The starting design is a 113-residue nanobody directed at the UPF0235 protein HQN60_08610 from Deefgea.

Target sequence: MAHNRWFTQNGTTLTLRLHVQASGKKTECIGYYGDALKIRVATPPVSHKMNVCLVTWLADQFGVRPQQVGLNSGENSQNKVFTITGSKVSPEKLNPA

Starting nanobody: QVQLQESGGGLVQPGGSLRLSCAASGTISRLAIMGWYRQAPGKERELVASIFNTGTTSYAESVEGRFTISRDNVKNTLYLQMNSLKPEDTAMYYCRDDLSGSWGQGTQVTVSS

Folding the sequences together gives this model.
Amino acid sequence: MAHNRWFTQNGTTLTLRLHVQASGKKTECIGYYGDALKIRVATPPVSHKMNVCLVTWLADQFGVRPQQVGLNSGENSQNKVFTITGSKVSPEKLNPA
Amino acid sequence: QVQLQESGGGLVQPGGSLRLSCAASGTISRLAIMGWYRQAPGKERELVASIFNTGTTSYAESVEGRFTISRDNVKNTLYLQMNSLKPEDTAMYYCRDDLSGSWGQGTQVTVSS
């Protein structure tokens, strides 16, 4: 079974492809969407609020400070690319069961 | 925590320009998400522009093409260049560190028609 390739790693930098949807009770991984990890975000459907929430949530998930999480593209799109620097947490911990 | 202080507001005629500054001190990080918000009388505070640690910016539709957000990480200062000002831009303008939720005290912009 091929795994979804929602992340790549180059040195100490992870690049994450996410597909996001709003209006969940909590922020959580809910599956795959193409080459992206599908995330339901616990915010209203407002791009800025989702992006702020995602920075905080990703920092927590990967055991890094928020300044180590960056939004690279998709600020106004459901399809977003983030980078994580300096994490020792495997992205595979977020794979849907 | 972070302390934020806005400056650069004032009274301008329609079509004029202003440059707002937000000086940050304390635990400021150039990697934080920063934003400019505004509140007109009787209205809710609204996001005007935001900037991420990667340099990615976003603008409210009502100001896109007229306003430019930027930051100077050496001076720990956030800027909002406002061009082609309209009476509907009249508001109290606040800077915010969106991760900590810290607000500045605000600076008034009045565009008289």

Residues are numbered sequentially along each chain, without an antibody numbering scheme. All structures and binding outcomes here are computational estimates, and none has been measured.

The nanobody's CDR2 lies along a target strand: N53, T54 and T56 hydrogen-bond to the backbone at target Q67 and L71, while F52 rests against target N51 and L71. Binder I33 and L99 cover a nonpolar patch formed by target V52, V55 and P66. Binder D98 hydrogen-bonds to target H48, which framework residue L47 also touches, and binder S29 hydrogen-bonds to target Q67.

Each mutant is built from and compared with the template, meaning the best design so far. Mutations always refer to the nanobody.

## Three aromatic rings

What happens when T54F and T56Y in CDR2 are combined with L99F in CDR3? The mutant is expected to be a much weaker binder, and it has no reliable pose. In the template, both threonines hydrogen-bond to the backbone of target L71, and L99 lies on target V55 and P66. Rings may be too bulky for these close contacts, though no one mutation can be blamed.

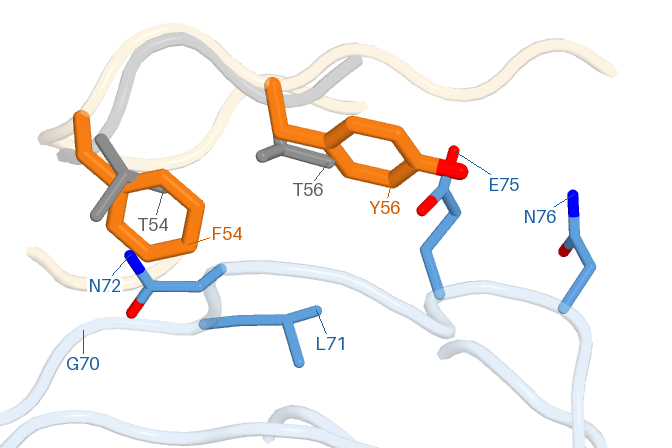
T54F and T56Y laid onto the template's pose near target G70, L71 and E75, with old side chains gray, new ones orange and target residues blue. Throughout, dashed lines are the polar contacts of just the one model drawn; some don't hold up in repeat predictions, and the text doesn't count them.

## Charges in CDR1 and CDR3

How does the nanobody take L31R, D98N and L99E? The modelled interaction gets far weaker. Binder L31 only grazes target Q67, but D98N neutralizes the partner of target H48, and L99E brings a charge to nonpolar target V55 and P66. Either could help explain why no convincing complex emerges.

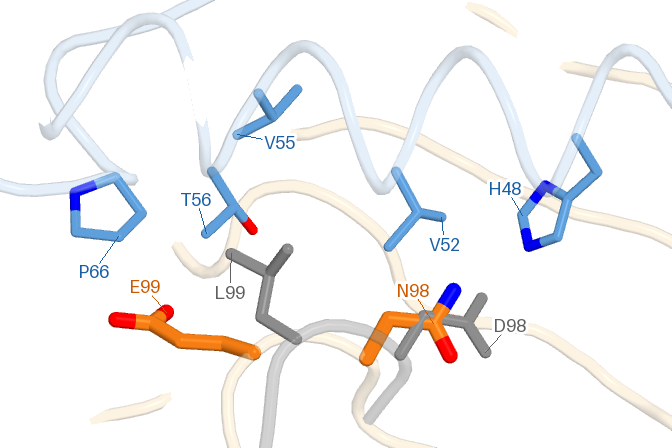
L99E and D98N laid onto the template's pose beside target H48, V55 and P66.

## Lysine at 52

Can F52K replace a CDR2 ring with a flexible cation? It is predicted to be strongly deleterious, leaving the placement uncertain. The phenylalanine presents a broad face to target N51 and L71. Lysine probably covers that surface poorly, and its charge is costly to bury.

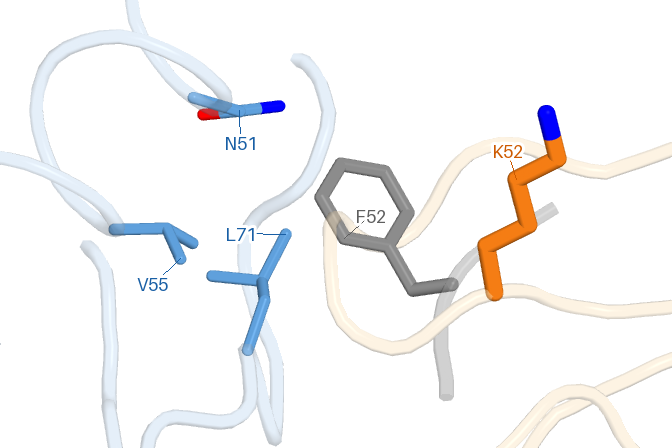
F52K with target N51, V55 and L71.

## Asparagine, histidine and valine

What do S29N, D98H and L99V do together? They are predicted to destabilize the complex severely, and no dependable pose remains. Binder S29 and D98 supply hydrogen bonds to target Q67 and H48, which differently shaped replacements may not reproduce. Valine may also fall short of target V55 and P66, where leucine reaches.

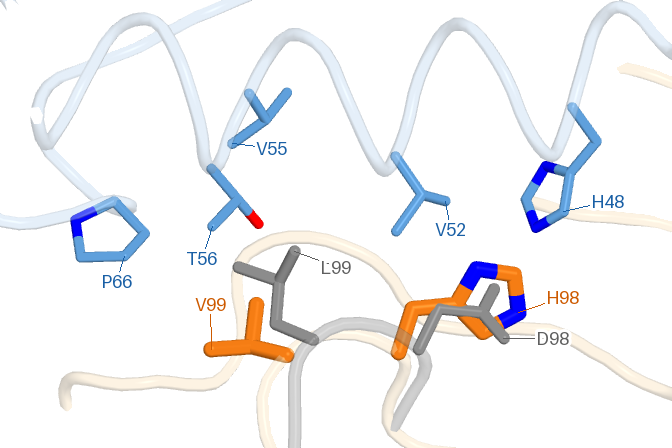
L99V and D98H laid onto the template's pose near target H48, V55 and P66.

## Two cations and a proline

Is there room for S29R, S50K and D98P, one in each CDR? This mutant underperforms badly in silico, with no trustworthy pose. Proline's side chain cannot make the aspartate's hydrogen bond to target H48, and lysine adds bulk where binder S50 just brushes that histidine. Arginine also replaces the serine bonded to target Q67, so there are several plausible causes.

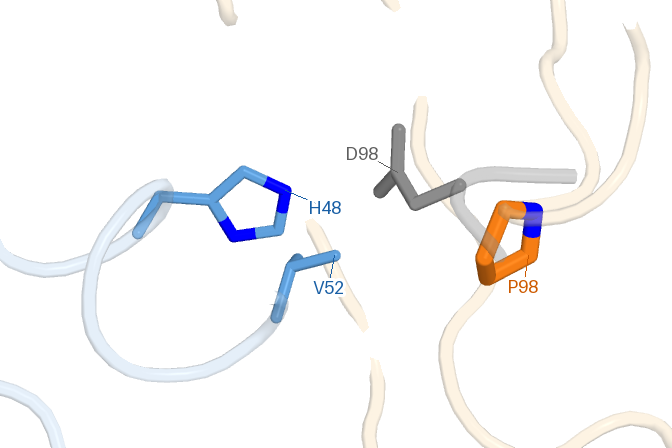
D98P laid onto the template's pose beside target H48 and V52.

## The flanks of CDR2

Where do S50A, T57I and S58D lead? The combination is predicted to be neutral, so the template stays. Binder A50 and I57 remain marginal, near target H48 and E75 respectively, while D58 gains a hydrogen bond to target N76. Binder T54 stops packing against target L71, however, and L99 loses target V55, which may cancel the gain.

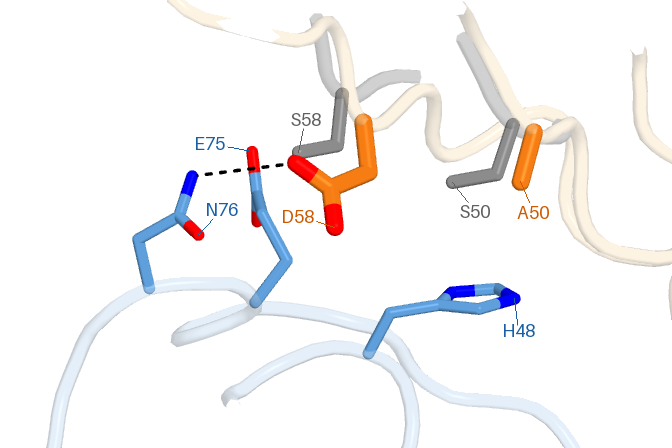
S58D and S50A with target H48, E75 and N76.

## Isoleucine, lysine and alanine

How do L31I, N53K and T56A fare? The mutant is expected to be a far weaker binder, and the model cannot place it with confidence. Binder L31 is peripheral, whereas N53 and T56 bond to the backbone of target Q67 and L71. Altering both may loosen CDR2 from the strand, and alanine offers less surface to target E75.

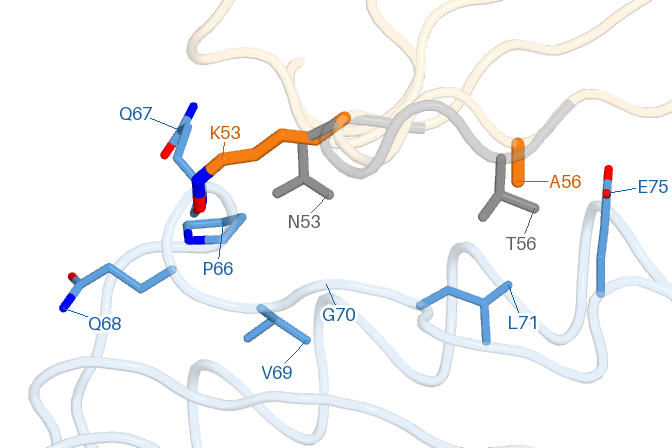
N53K and T56A with target Q67, V69, L71 and E75.

## One change in CDR1, two in CDR2

What comes of I33L, T57S and S58K? The modelled interaction gets weaker, and the pose becomes doubtful. Leucine branches differently from I33 and may fit target V52 and V55 less well. Binder positions 57 and 58 lie at the fringe near target E75, and any attraction between that glutamate and the new lysine does not rescue the combination.

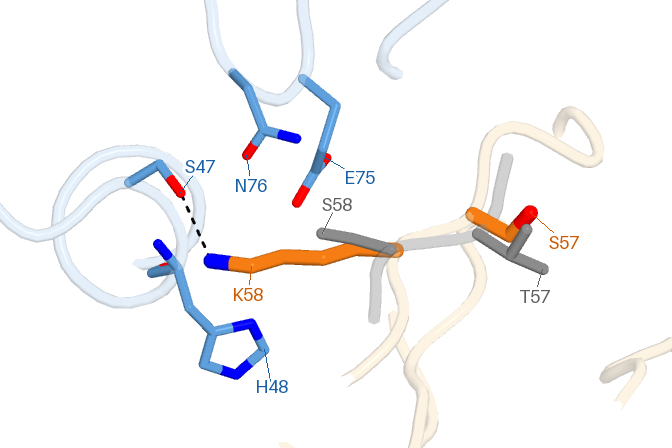
S58K and T57S with target H48, E75 and N76.

## Glycine at 53

Does removing a CDR2 side chain with N53G matter? It is predicted to destabilize the complex greatly, with no credible pose left. The asparagine hydrogen-bonds to the backbone of target Q67. Glycine probably gives up that anchor while making the loop more flexible.

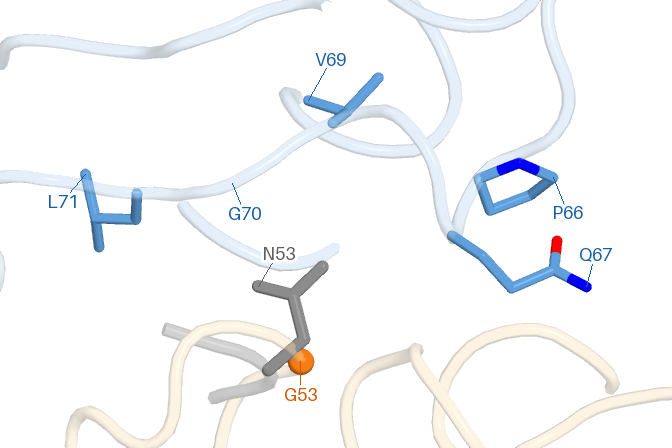
N53G with target Q67, V69 and L71.

## Tryptophan at 98

What does D98W do in CDR3? The mutant underperforms by a wide margin in silico and has no well-defined placement. A small acid bonded to target H48 gives way to a large, neutral ring system. The result could reflect the lost bond, crowding or both.

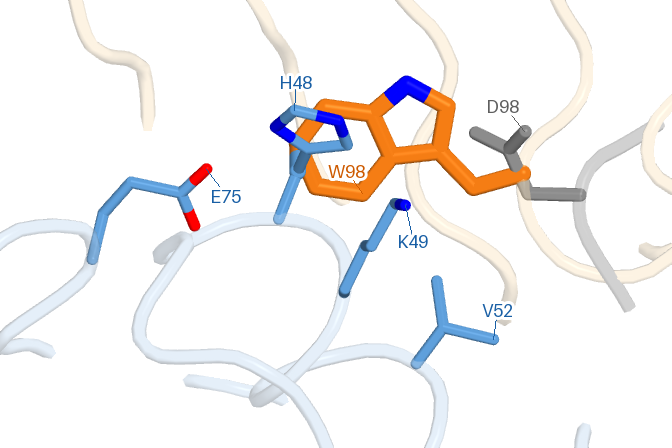
D98W with target H48, K49 and V52.

## Tyrosine at 58

How does S58Y play out at the end of CDR2? It is predicted to be deleterious, and the pose is no longer reliable. The serine makes only glancing contact with target E75 and N76, so lost contacts explain little. The ring may simply be too large for this edge.

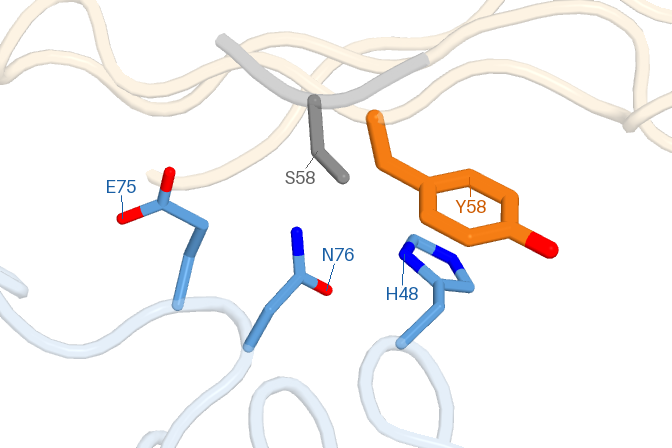
S58Y with target H48, E75 and N76.

## Aspartate at 52

What if F52D puts an acid in CDR2? The modelled interaction gets much weaker, with no convincing arrangement of the two proteins. Aspartate is too short and polar to cover target N51 and L71 as the ring does. Since F52K also fares poorly, the site seems to favor nonpolar surface over either charge.

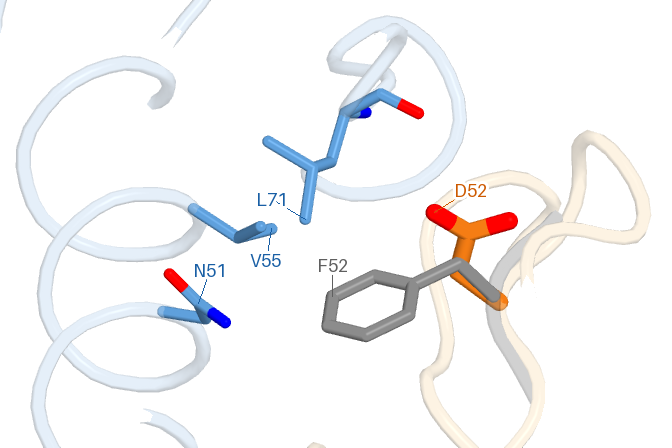
F52D laid onto the template's pose near target N51, V55 and L71.

## Asparagine at 31

How much does L31N change in CDR1? This mutant is expected to be a much weaker binder, and its pose is uncertain. The leucine scarcely meets target Q67, so the contacts do not account for the drop. It may instead help to shape its own loop.

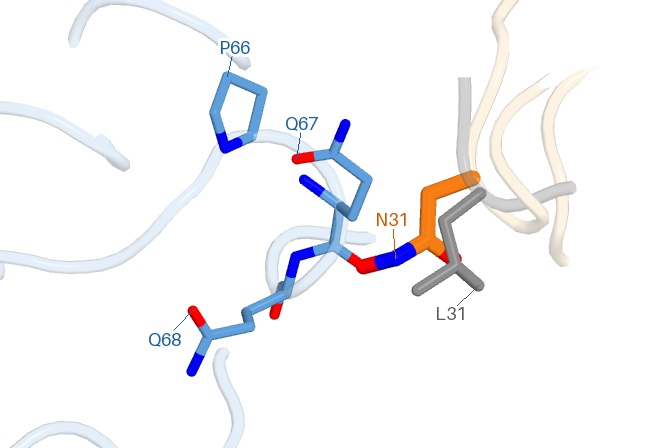
L31N with target P66, Q67 and Q68.

## Isoleucine at 99

Does swapping isomers with L99I make a difference in CDR3? It is predicted to be beneficial, and the mutant becomes the template. Isoleucine keeps the contacts with target V55 and P66, while binder R30 now settles against target Q67. Branching closer to the backbone, with the same nonpolar volume, may seat the nanobody better.

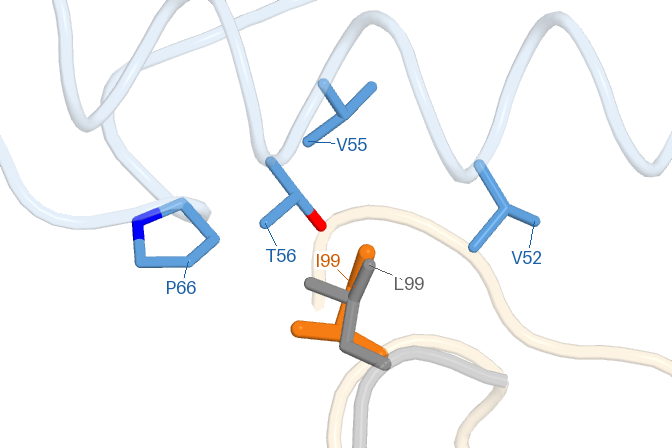
L99I with target V52, V55, T56 and P66.

## Valine at 56

What follows when T56V trades a CDR2 hydroxyl for a methyl? The mutant outperforms the template in silico and replaces it, carrying L99I along. The hydrogen bond to the backbone of target L71 disappears, but valine keeps the contact with target E75 and adds one with N72. A compact, branched shape apparently matters more here than that bond.

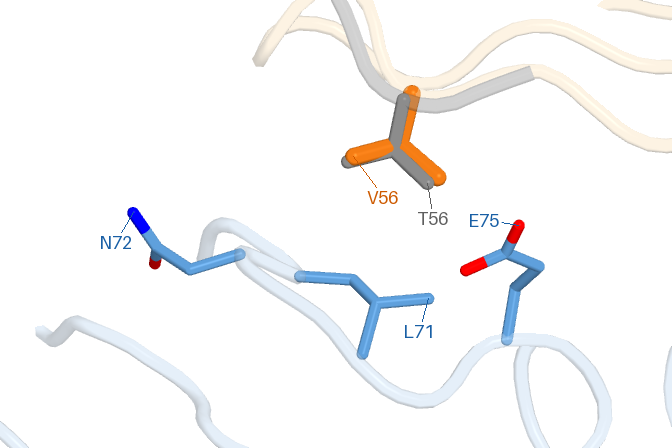
T56V with target L71, N72 and E75.

## Valine, phenylalanine and asparagine

How does this template respond to I33V, N53F and S58N? The mutations are predicted to destabilize the complex substantially. The shorter V33 hardly reaches target V52 and V55. Binder F53 leans on target Q67 but lacks the asparagine's bonds to the backbone of Q67 and, in this template, V69. Binder N58 touches target E75, whereas S58 in this template bonds to target N76.

Elsewhere, binder T54 and Y37 lose hydrogen bonds to target L71 and H48, and F52 shifts from target N51 to V55. Binder A32 gains contact with target Q67, but the added packing seems not to repay the lost bonds.

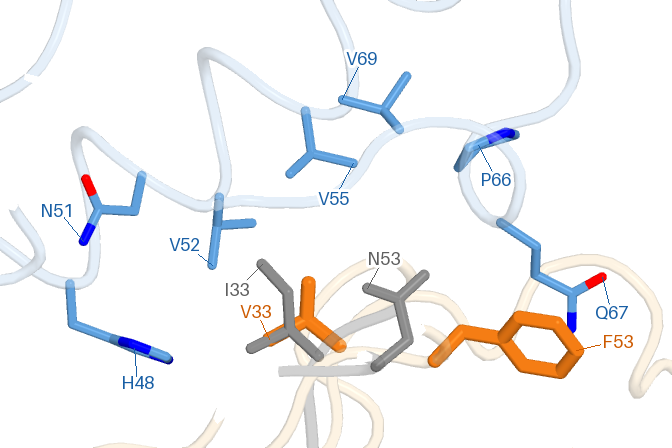
I33V and N53F with target V52, V55, Q67 and V69.

## Like for like in each CDR

What is the effect of the conservative set R30K, S58T and D98E? The modelled interaction gets stronger, and all three pass into the template. Binder E98 keeps the hydrogen bond to target H48 and, being longer, also packs against H48 and V52. Binder K30 rests on target Q67, which R30 only skims in the previous template, and T58 exchanges the bond to target N76 for contact with E75.

Binder Y37 loses its bond to target H48, and I99 its contact with target T56. The new packing plausibly outweighs these losses, but the gain cannot be assigned to one mutation.

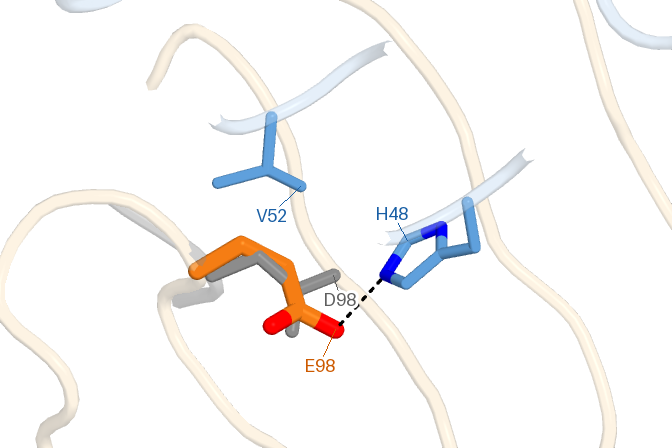
D98E with target H48 and V52.

## Arginine at 98, with two companions

What happens with T58A, E98R and the reversion I99L? The mutant is expected to be a far weaker binder, lacking any dependable pose. Arginine reverses the charge beside target H48, and alanine trims the side chain touching target E75. Leucine also undoes the earlier gain at target V55 and P66, so all three may contribute.

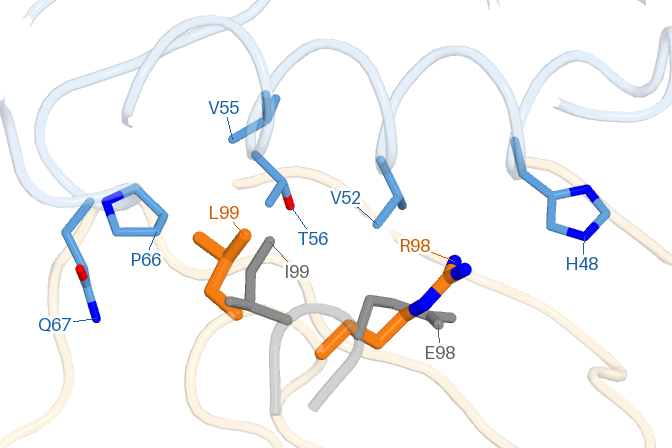
I99L and E98R with target H48, V52, V55 and P66.

## Glutamine at 98, with two companions

And how do T54V, E98Q and I99L compare with the template? Together they are predicted to be highly deleterious, and the placement is unresolved. Valine lacks the hydroxyl of T54, which bonds to the backbone of target L71, and leucine again replaces I99. Glutamine keeps glutamate's length but not its charge, hinting that target H48 prefers an acid, though this mutant does not isolate that effect.

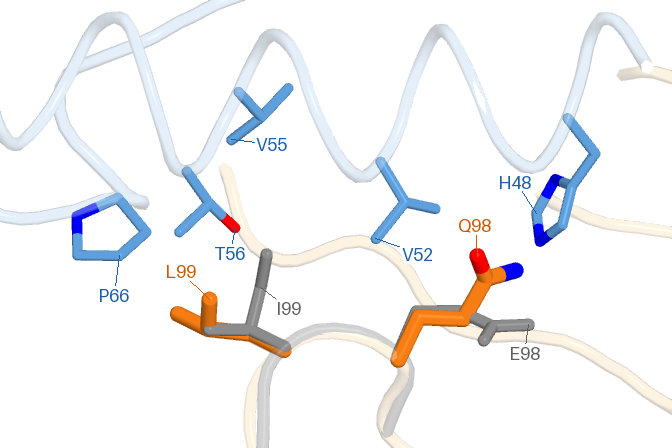
I99L and E98Q laid onto the template's pose near target H48, V55 and P66.

## What the target favors

The best design carries R30K, T56V, S58T, D98E and L99I. It has a confidently modelled interface and is expected to be a much stronger binder than the starting nanobody.

Final nanobody: QVQLQESGGGLVQPGGSLRLSCAASGTISKLAIMGWYRQAPGKERELVASIFNTGVTTYAESVEGRFTISRDNVKNTLYLQMNSLKPEDTAMYYCRDEISGSWGQGTQVTVSS

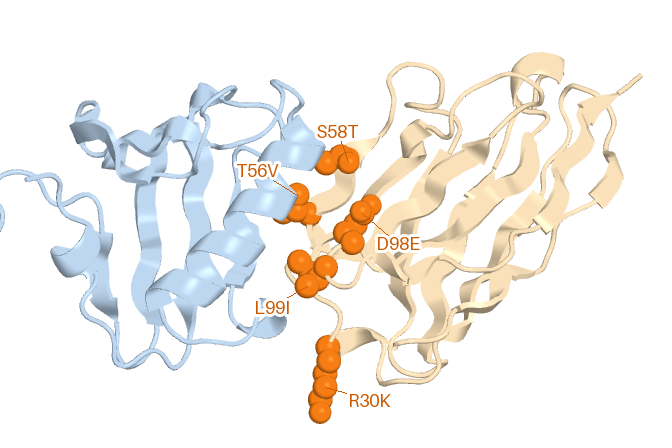
The whole final complex, with the target pale blue, the binder pale orange and the side chains that differ from the start as orange spheres.

The predictions favor nonpolar cover for target V52, V55 and P66, supplied by isoleucines at binder positions 33 and 99, with A32 alongside. Next to that patch, they favor phenylalanine at binder 52 against target N51 and L71. At target H48, which binder L47 flanks, they favor an acid at binder 98, with glutamate in the best design. Every mutant lacking that acid underperforms, although only tryptophan is tested alone.

Along the target strand, the favored residues are asparagine at binder 53, bonding to the backbone of target Q67 and V69, and threonine at 54, bonding to that of L71. Toward target E75, compact branched side chains suit the model: valine at binder 56 and, less certainly, threonine at 58. Binder K30 adds contact with target Q67.

The predictions argue against a charge at binder 52, glycine at 53, large rings at 58 or 98, and asparagine in place of L31, despite how little that leucine touches. What they favor overall is small adjustments of shape that keep the nonpolar cover, the acid and the backbone bonds from binder 53 and 54.